Reshaping a nanobody against an Arabidopsis alpha/beta-hydrolase

The target, an Arabidopsis alpha/beta-hydrolase superfamily protein, had this sequence: MAASGSRNNRADEPGFVVQPKGEHRVIIVWLHDKDERSSDSLQFVEQLNLKNVKWICPSLVFPDSFIKGVGGLGMGAAVALHFATSCALNHYTINPRVVVGISGWLSNSGSLKRSIESASHGAPARAASQSIFITHGICDSVPHPCDCGEEAVLSLREAGFRDVKFTPFARFGPTTHENNRNVMVKSWLEEKLQLDVTIP

The starting binder was this nanobody: QVQLAETGGGLVQPGGARTLSCAASESLLSNYAYGWYRQAPGKPRELVAEIFRRVTNTYGDSLKGRFTISRDNAANTVNLQMNNLAPEDTALYYCNAVLLTEDSDTDYWGQGTQVTVSS

Here is the predicted structure of the unmutated complex.
């Protein structure tokens, strides 16, 4: 007999898998913000129009150990950054090559360096092998002011993540702000993962 | 609208050092991202380094550790310290400021200053 209780409306939303355009080379997980759905993640990754990437846009459940990249927006970015640092600390068997955080934060920023130093002997090498791009709207406010992105970058660099990029963006405008942010993320991913370049 | 003026270019010997300075016509504001670009003859302009508030980026593996961007709020300057210069660093160096508002981003450029490293 099926129970008909309402537990969480967002728990019923399915995840999406976007198949790669061209040769499949990498898998990237994209995490939506707390007030969004996996369909918002789908819309974002399709706008990037990257080749060679299989995208996984979950609602509740993370995929298995084949992940090469992780990213997200807002709370999804905070989860992605936390996951990346946990991978460096060997809390998981994988270590992403690329990490993208849009308007996120790093909740353990004050302790990260000490955690890396006291973890298994491979943790500094795992941290150094990740490439991280953090971008944040200059006019963002509570709960994710732009200072959170700046603090995350500085904490990651201090802890031994050697390839951490930060760029602010203007939040609104006709399409220019979205295009600049998306173009920066697209170009950065193409470079770091050596993807086939999309013809403009 | 901000105006930018570069100084500090000139002829330098290989292995030498230079500090380029970019004077801004108004106080350095926290909603601007400042940067240095360079353009060698026949090549596209490339981003060398940028600074936003307290966060900096330097681009290019051969430039990291040699080139450092900083800001001097009292002097209203954005500076590029270049060490261990080589002939491949010969280029016209431009200062850039990007005004970031809620609804737009706007680029401002200086006229550039030439750095020539003798071969």
């Amino acid at each position: 007999m099926a129970a008909s209780g309402s537990r969480n409306n967002r728990a019923d939303e399915p995840g999406f898998v976007v198949q790669p355009k061209g040769e499949h080379r990498v898998i990237i997980v994209w995490l939506h913000d707390k007030d969004e759905r996996s369909s918002d993640s789908l819309q974002f990754v399709e706008q990037l129009n990257l080749k060679n990437v299989k995208w996984i846009c979950p609602s509740l459940v993370f995929p298995d150990s084949f992940i090469k990249g992780v990213g997200g927006l807002g709370m999804g970015a905070a989860v992605a950054l936390h996951f990346a640092t946990s991978c460096a600390l060997n809390h998981y068997t994988i270590n992403p090559r690329v990490v993208v955080g849009i308007s996120g934060w790093l909740s353990n920023s004050g302790s990260l360096k000490r955690s890396i130093e006291s973890a298994s002997h491979g943790a500094p090498a795992r941290a150094a092998s990740q490439s991280i791009f953090i971008t944040h709207g200059i006019c963002d406010s509570v709960p994710h002011p732009c200072d959170c992105g700046e603090e995350a970058v500085l904490s990651l660099r201090e802890a031994g993540f050697r390839d951490v990029k930060f760029t602010p963006f203007a939040r609104f405008g006709p399409t220019t702000h979205e295009n600049n942010r998306n173009v920066m993320v697209k170009s950065w991913l193409e470079e770091k993962l050596q993807l086939d370049v999309t013809i403009p | 609208q901000v105006q930018l003026a570069e100084t500090g270019g000139g002829l330098v010997q290989p292995g030498g050092a230079r500090t380029l300075s970019c004077a801004a016509s108004e106080s350095l504001l926290s909603n601007y991202a400042y940067g240095w670009y360079r353009q060698a003859p026949g090549k596209p302009r490339e981003l060398v380094a940028e600074i936003f508030r307290r966060v900096t980026n330097t681009y290019g593996d051969s430039l990291k550790g040699r080139f450092t961007i900083s800001r001097d709020n009292a002097a209203n300057t954005v500076n590029l310290q270049m060490n261990n210069l080589a002939p491949e660093d010969t280029a016209l160096y431009y200062c850039n400021a990007v005004l970031l508002t809620e609804d737009s981003d706007t680029d401002y450029w200086g006229q550039g200053t030439q750095v020539t490293v003798s071969s």

At the site, the nanobody's CDR2 loop met a target helix bearing Asp147, Glu150 and Arg157, and a strand bearing Phe166 and Pro168. CDR3 reached the target loops around Ile138 and Phe172. Numbering ran sequentially along each chain, without an antibody scheme.

All structures and binding outcomes here came from computation, and none was measured. Each mutant was built on and compared with the baseline, the best design up to that point.

The first mutant, L100D with S104G, left predicted affinity about the same. In CDR3, Leu100 had rested against the target's Ile138 and Pro168. Aspartate gave up Pro168 but formed a salt bridge with Arg171, perhaps an even trade, although the pose also shifted. Position 104 stayed marginal, and the starting design remained the baseline.

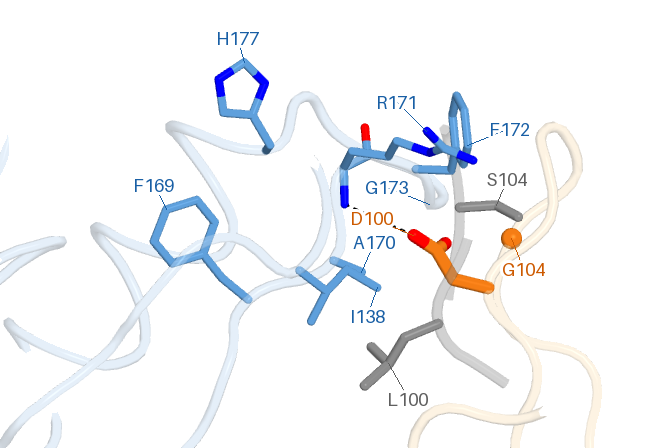
L100D and S104G near Ile138, Arg171 and Phe172, with old side chains gray, new ones orange and target residues blue. Dashes in these pictures mark polar contacts in a single prediction; the description keeps to bonds found in a majority of the models.

With T58D, L100Y and D105E, the modelled interface improved. Tyr100 kept leucine's contacts and extended to the target's Phe169, as a larger aromatic side chain could. Glu105, longer than aspartate, retained the hydrogen bond to Asn180 and added one to the backbone of Ala170. Position 58 made no stable contact, and the binder's Glu102 lost its backbone bond to Phe172. The added reach plausibly helped, and all three mutations entered the baseline.

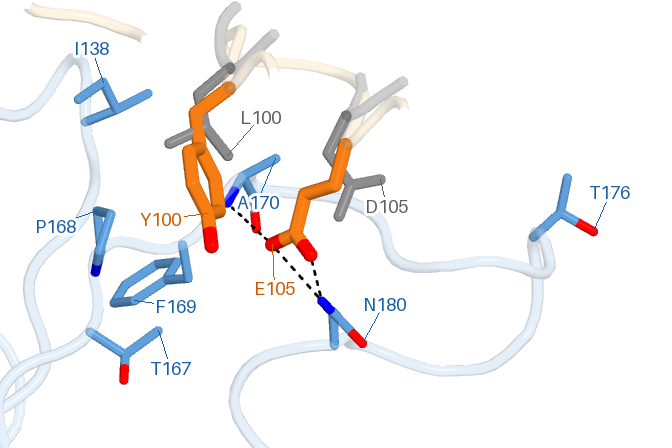
L100Y and D105E beside the target's Ile138, Phe169, Ala170 and Asn180.

E50T with D103Y brought a predicted gain. The binder's Glu50 had only grazed the target's Phe166 and Thr167, and threonine had no lasting contact. Tyr103 lay against the target's Phe172 as aspartate had, while Glu102 recovered its backbone bond to that residue. The restored bond or the removal of two negative charges may have helped. Both mutations were carried forward.

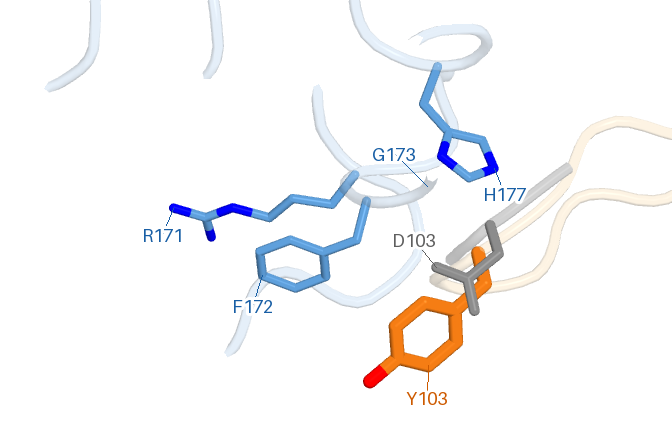
D103Y beside the target's Phe172, Gly173 and His177.

T56I and V98I together made no appreciable difference to the prediction. The binder's residue 56 bonded to the target's Arg157 through its backbone, which isoleucine could offer as readily as threonine. Neither side chain at 98 engaged the target consistently. The baseline stood.

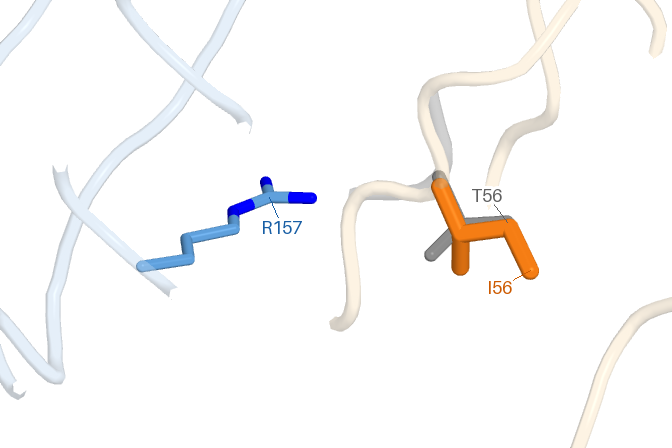
T56I next to the target's Arg157.

The combination of L29S, V55I and V98I was expected to enhance affinity. In CDR2, Val55 had touched the target's Glu150, Leu154 and Phe166; isoleucine exchanged Leu154 for Val153, perhaps fitting better between helix and strand. Positions 29 and 98 had no regular partners, and V98I had just appeared in a neutral mutant. That made Ile55 the likeliest contributor, though an indirect effect of Ser29 remained possible. All three were kept.

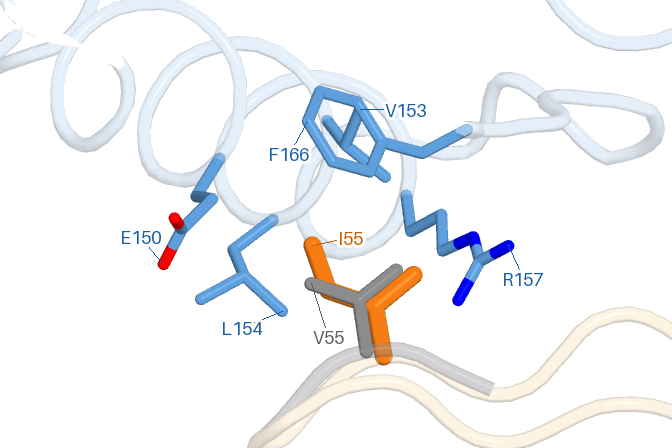
V55I among the target's Glu150, Val153, Leu154 and Phe166.

Pairing T56I with Y103S left the modelled interface about as good as before. The backbone bond to the target's Arg157 survived again. Ser103 still touched Phe172, though it lost tyrosine's contact with Gly173, suggesting that a ring was dispensable at this binder position. Neither mutation was adopted.

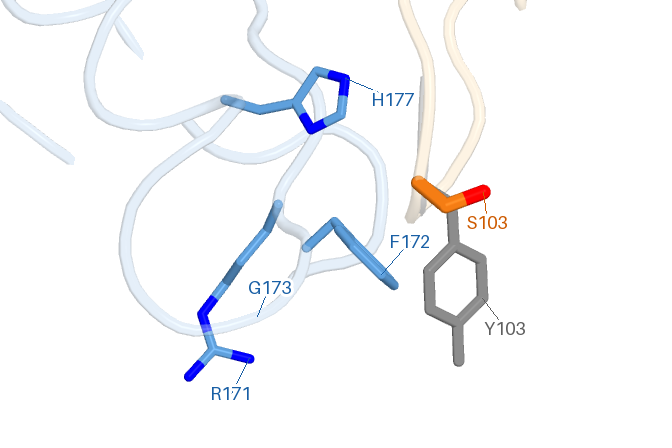
Y103S beside the target's Phe172 and Gly173.

R53F, R54L and Y103D produced a large predicted loss and were discarded. The mutant could not be placed reliably on the target. The binder's Arg53 had formed salt bridges with Asp147 and Glu150, which phenylalanine could not replace, whereas Arg54 had only brushed Glu151 and Leu154. Earlier baselines had accommodated Asp103, so suspicion fell mainly on stripping positive charge from the loop facing the acidic helix.

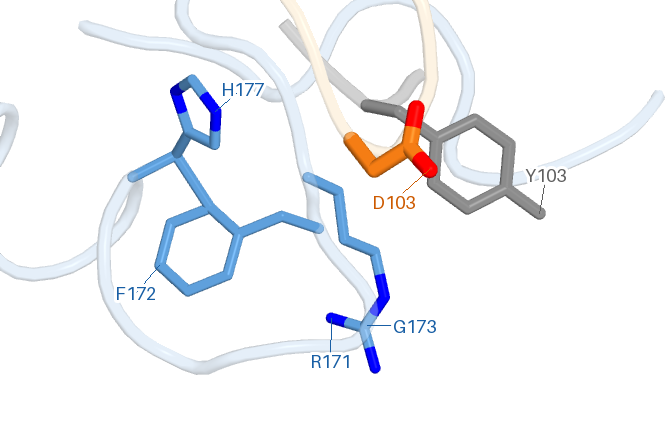
Y103D near the target's Arg171, Phe172 and Gly173.

With F52M, I55V and S104G, the modelled interface deteriorated sharply. The binder's Phe52 had spanned the target's Ile138, Glu150, Phe166 and Pro168; flexible methionine held only the last two. Val55 added contact with Leu154 and a backbone bond to Glu150, as did the binder's Arg54, while Tyr59 left the target's Lys165. Gly104 remained peripheral. Losing the broad ring seemed the likeliest cause, and the baseline was retained.

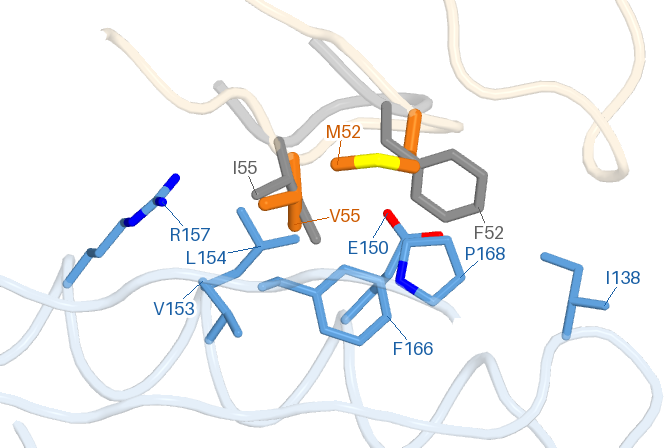
I55V and F52M among the target's Ile138, Glu150, Phe166 and Pro168.

Y100L with E102Y was expected to reduce affinity and was set aside. Leu100 reached the same target residues as tyrosine, though with a smaller side chain. Tyr102 still touched Cys139 and Phe172, but now leaned on Arg171 and lost glutamate's backbone bond to it. The binder's Phe52 also parted from Glu150. Either thinner packing or disturbed backbone pairing could have been responsible.

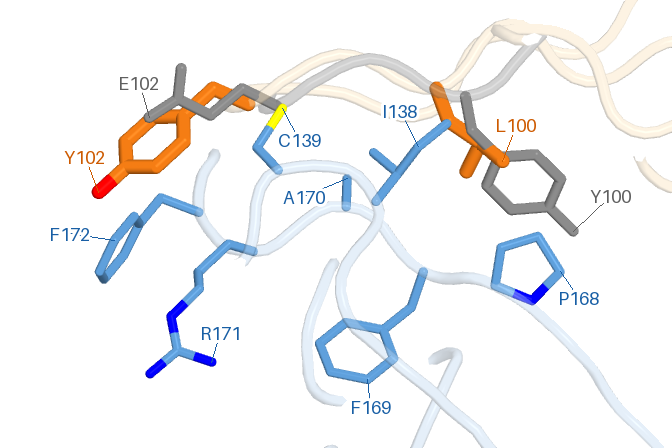
E102Y and Y100L near the target's Ile138, Cys139, Phe169, Arg171 and Phe172.

A predicted gain followed N57H and E105L. In CDR2, His57 preserved asparagine's hydrogen bonds to the target's Arg157 and the backbone of Phe166, and added packing against Phe166. Leu105 surrendered the bond to Ala170 but lay against Ala170, His177 and Asn179. The binder's Phe52 picked up Cys146, while Tyr59 loosened from Lys165. Broader packing apparently outweighed the lost bond, and both mutations joined the baseline.

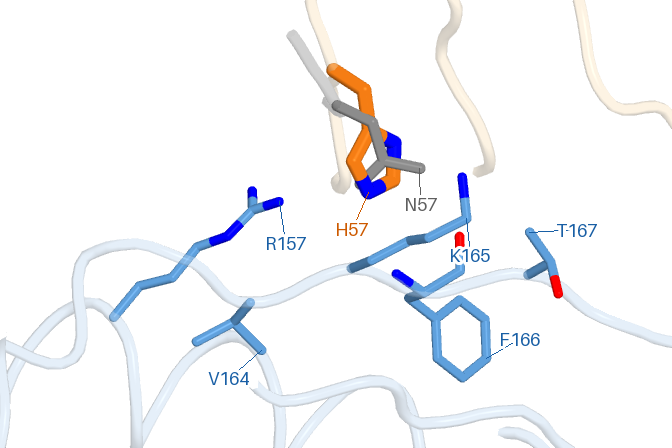
N57H beside the target's Arg157, Lys165 and Phe166.

The modelled interface deteriorated with R54K and E102V. The binder's Arg54 now had a salt bridge to the target's Glu151; lysine, equally charged but shorter, missed it and merely skimmed Leu154. Val102 preserved glutamate's packing and backbone bonds. Elsewhere, the binder's Tyr59 gained a hydrogen bond to Lys165 and Phe52 lost Cys146. The missing bridge offered the simplest explanation, though glutamate's charge may also have mattered. The baseline held.

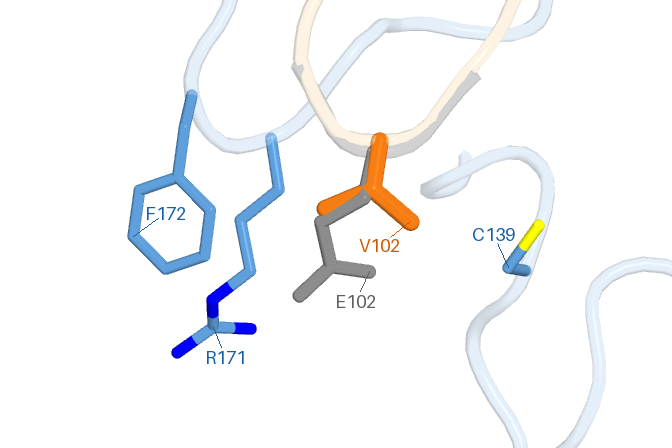
E102V against the target's Cys139, Arg171 and Phe172.

N31M, E102Y and Y103F were expected to reduce affinity greatly and were dropped. No dependable binding mode emerged, so only the old contacts could be read. Asn31 in CDR1 had touched the target's Ile138, Glu102 had paired with the backbone of Arg171 and Phe172, and Tyr103 had met Phe172. Tyr102 had now featured in two predicted losses, hinting that a ring suited that position poorly.

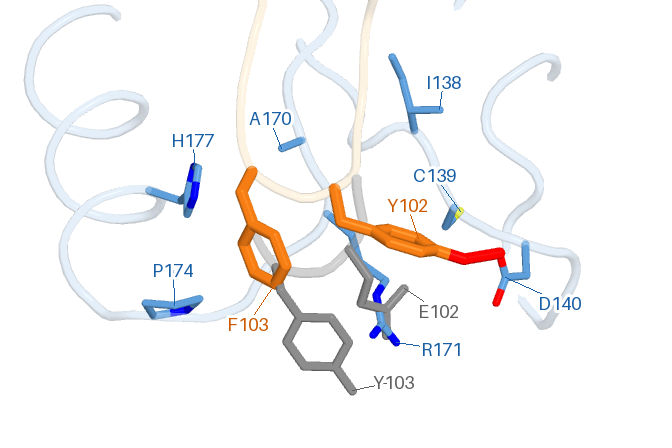
E102Y and Y103F near the target's Cys139, Arg171 and His177.

For N31D, R53S and Y59F, the predicted loss was severe, and the baseline stayed. The mutant's position on the target was uncertain. Serine could not reproduce Arg53's bridges to the target's Asp147 and Glu150, and Asp31 put a charge where asparagine had met nonpolar Ile138. The binder's Tyr59 had been only at the fringe of Lys165, making it a weaker suspect.

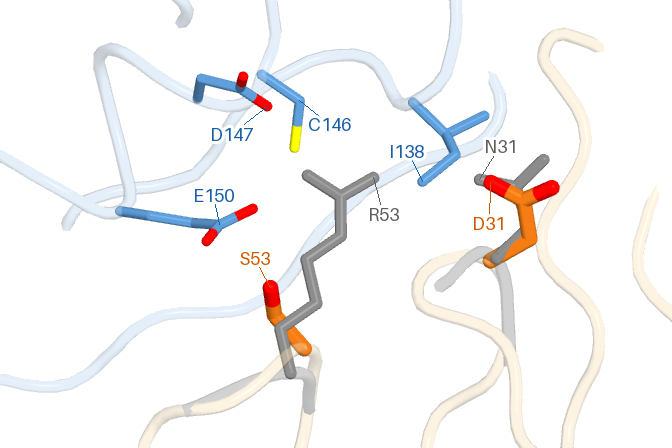
R53S and N31D laid onto the earlier design's pose, near the target's Ile138, Asp147 and Glu150.

R54Y with I98F made the modelled interface deteriorate badly, leaving no trustworthy pose. Tyrosine lacked the charge behind Arg54's bridge to the target's Glu151. The binder's Ile98 had by now settled against Asn179, where phenylalanine might have been too bulky. The two effects could not be separated, and neither mutation was kept.

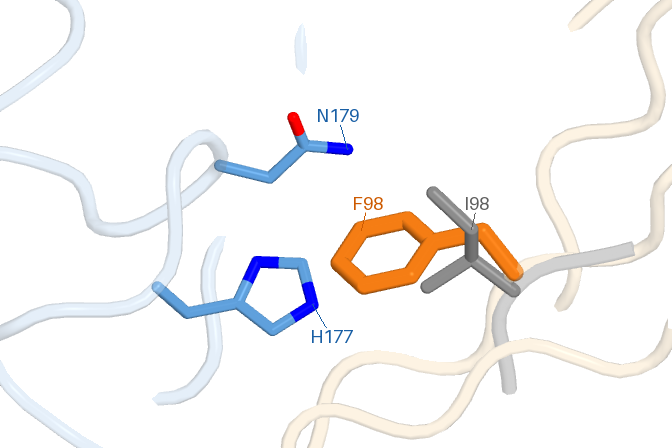
I98F laid onto the earlier design's pose, beside the target's His177 and Asn179.

I55H, H57W and D107F brought a steep predicted loss and were rejected. Again the docking was unresolved. Polar histidine replaced Ile55 amid the target's Val153, Leu154 and Phe166. Tryptophan was probably too large to copy His57's bonds to Arg157 and Phe166, and phenylalanine could not supply Asp107's hydrogen bond to His177. Any of these might have been costly.

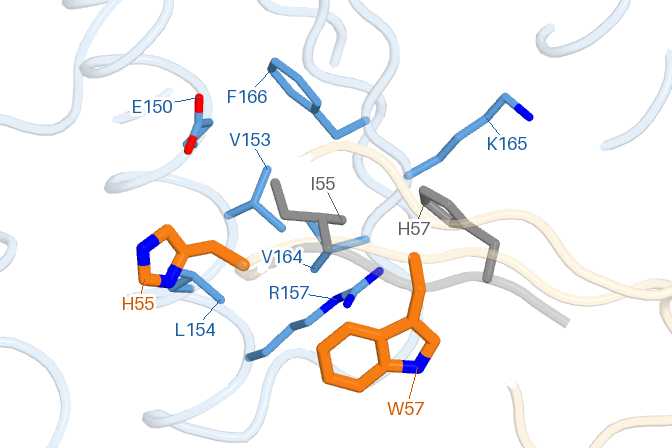
H57W and I55H laid onto the earlier design's pose, near the target's Val153, Leu154, Arg157 and Phe166.

F52L, R53S and Y59L were expected to reduce affinity drastically, and the baseline remained. The model found no convincing arrangement. Besides altering peripheral Tyr59, this mutant removed both the ring spanning the target's Ile138, Cys146, Phe166 and Pro168 and the arginine bridging Asp147 and Glu150. CDR2 probably lost its nonpolar and charged anchors together.

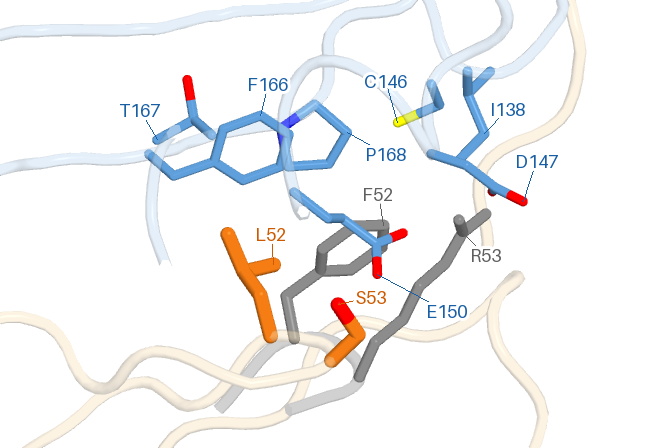
F52L and R53S laid onto the earlier design's pose, near the target's Ile138, Asp147, Glu150 and Phe166.

A large predicted loss also came with R53S and I55D, which gave no credible complex and were not retained. The bridges from the binder's Arg53 were forfeited, and aspartate put negative charge where Ile55 had met the target's Glu150 and its hydrophobic neighbours. Repulsion and the cost of burying a charge could have compounded the damage.

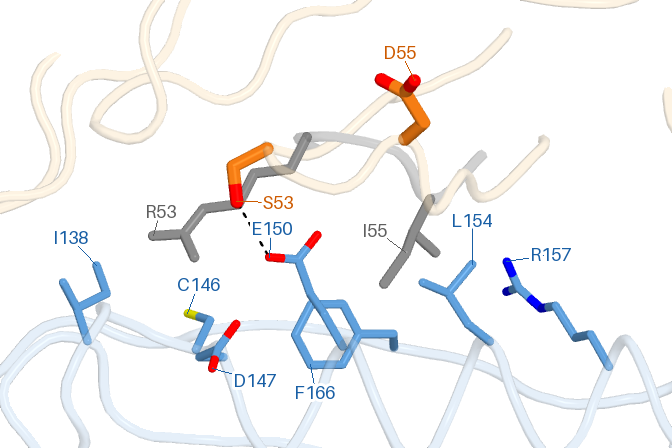
R53S and I55D near the target's Asp147, Glu150, Leu154 and Phe166.

With S30N, F52W and Y100F, the modelled interface deteriorated markedly. Trp52 and Phe100 touched the same target residues as their predecessors, and position 30 still only grazed Ile138. The one contact lost was between the binder's Asn31 and Ile138, which hardly explained so large a drop. The baseline was unchanged.

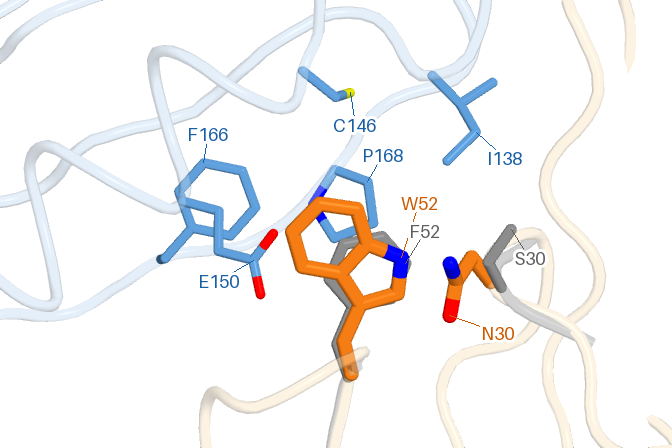
F52W and S30N near the target's Ile138, Cys146, Phe166 and Pro168.

The best design overall was therefore the baseline established by N57H and E105L. It differed from the start by L29S, E50T, V55I, N57H, T58D, V98I, L100Y, D103Y and D105L, and its confidently modelled interface represented a large predicted gain.

Its sequence was: QVQLAETGGGLVQPGGARTLSCAASESLSSNYAYGWYRQAPGKPRELVATIFRRITHDYGDSLKGRFTISRDNAANTVNLQMNNLAPEDTALYYCNAILYTEYSLTDYWGQGTQVTVSS

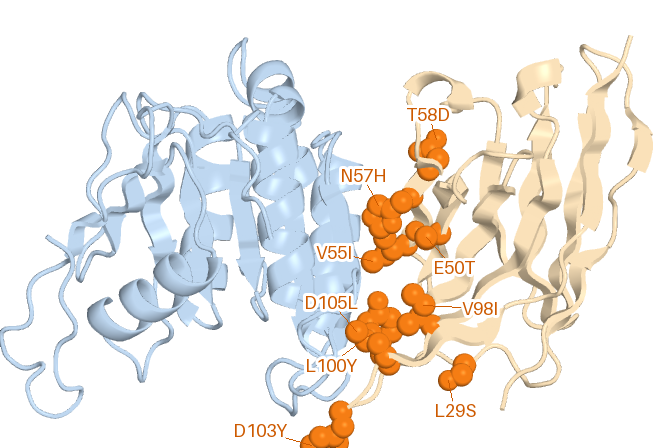
The final complex, with the target pale blue, the binder pale orange and side chains differing from the start as orange spheres.

Because mutations always came in groups, the preferences at single positions remained inferences. In CDR2, the predictions favored arginines at 53 and 54, facing the target's acidic Asp147, Glu150 and Glu151. They favored phenylalanine at 52 across Ile138, Cys146, Phe166 and Pro168, a branched hydrophobic residue such as isoleucine at 55, and histidine at 57 for combining hydrogen bonds with packing.

In CDR3, they favored tyrosine at 100 against the target's Ile138, Pro168 and Phe169, glutamate at 102 with its backbone paired to Arg171 and Phe172, and leucine at 105 against Ala170, His177 and Asn179. Binder position 56 tolerated isoleucine, and 103 tolerated serine.

The predictions argued against removing Arg53, since every mutant lacking it failed to settle on the target. They also disfavored mutants that replaced Arg54 or Glu102, made Phe52 smaller or larger, put a polar residue at 55, or introduced bulky rings at 57 or 98. Overall, they favored positive charge toward the acidic helix, closely fitted nonpolar side chains beside it, and intact backbone hydrogen bonds.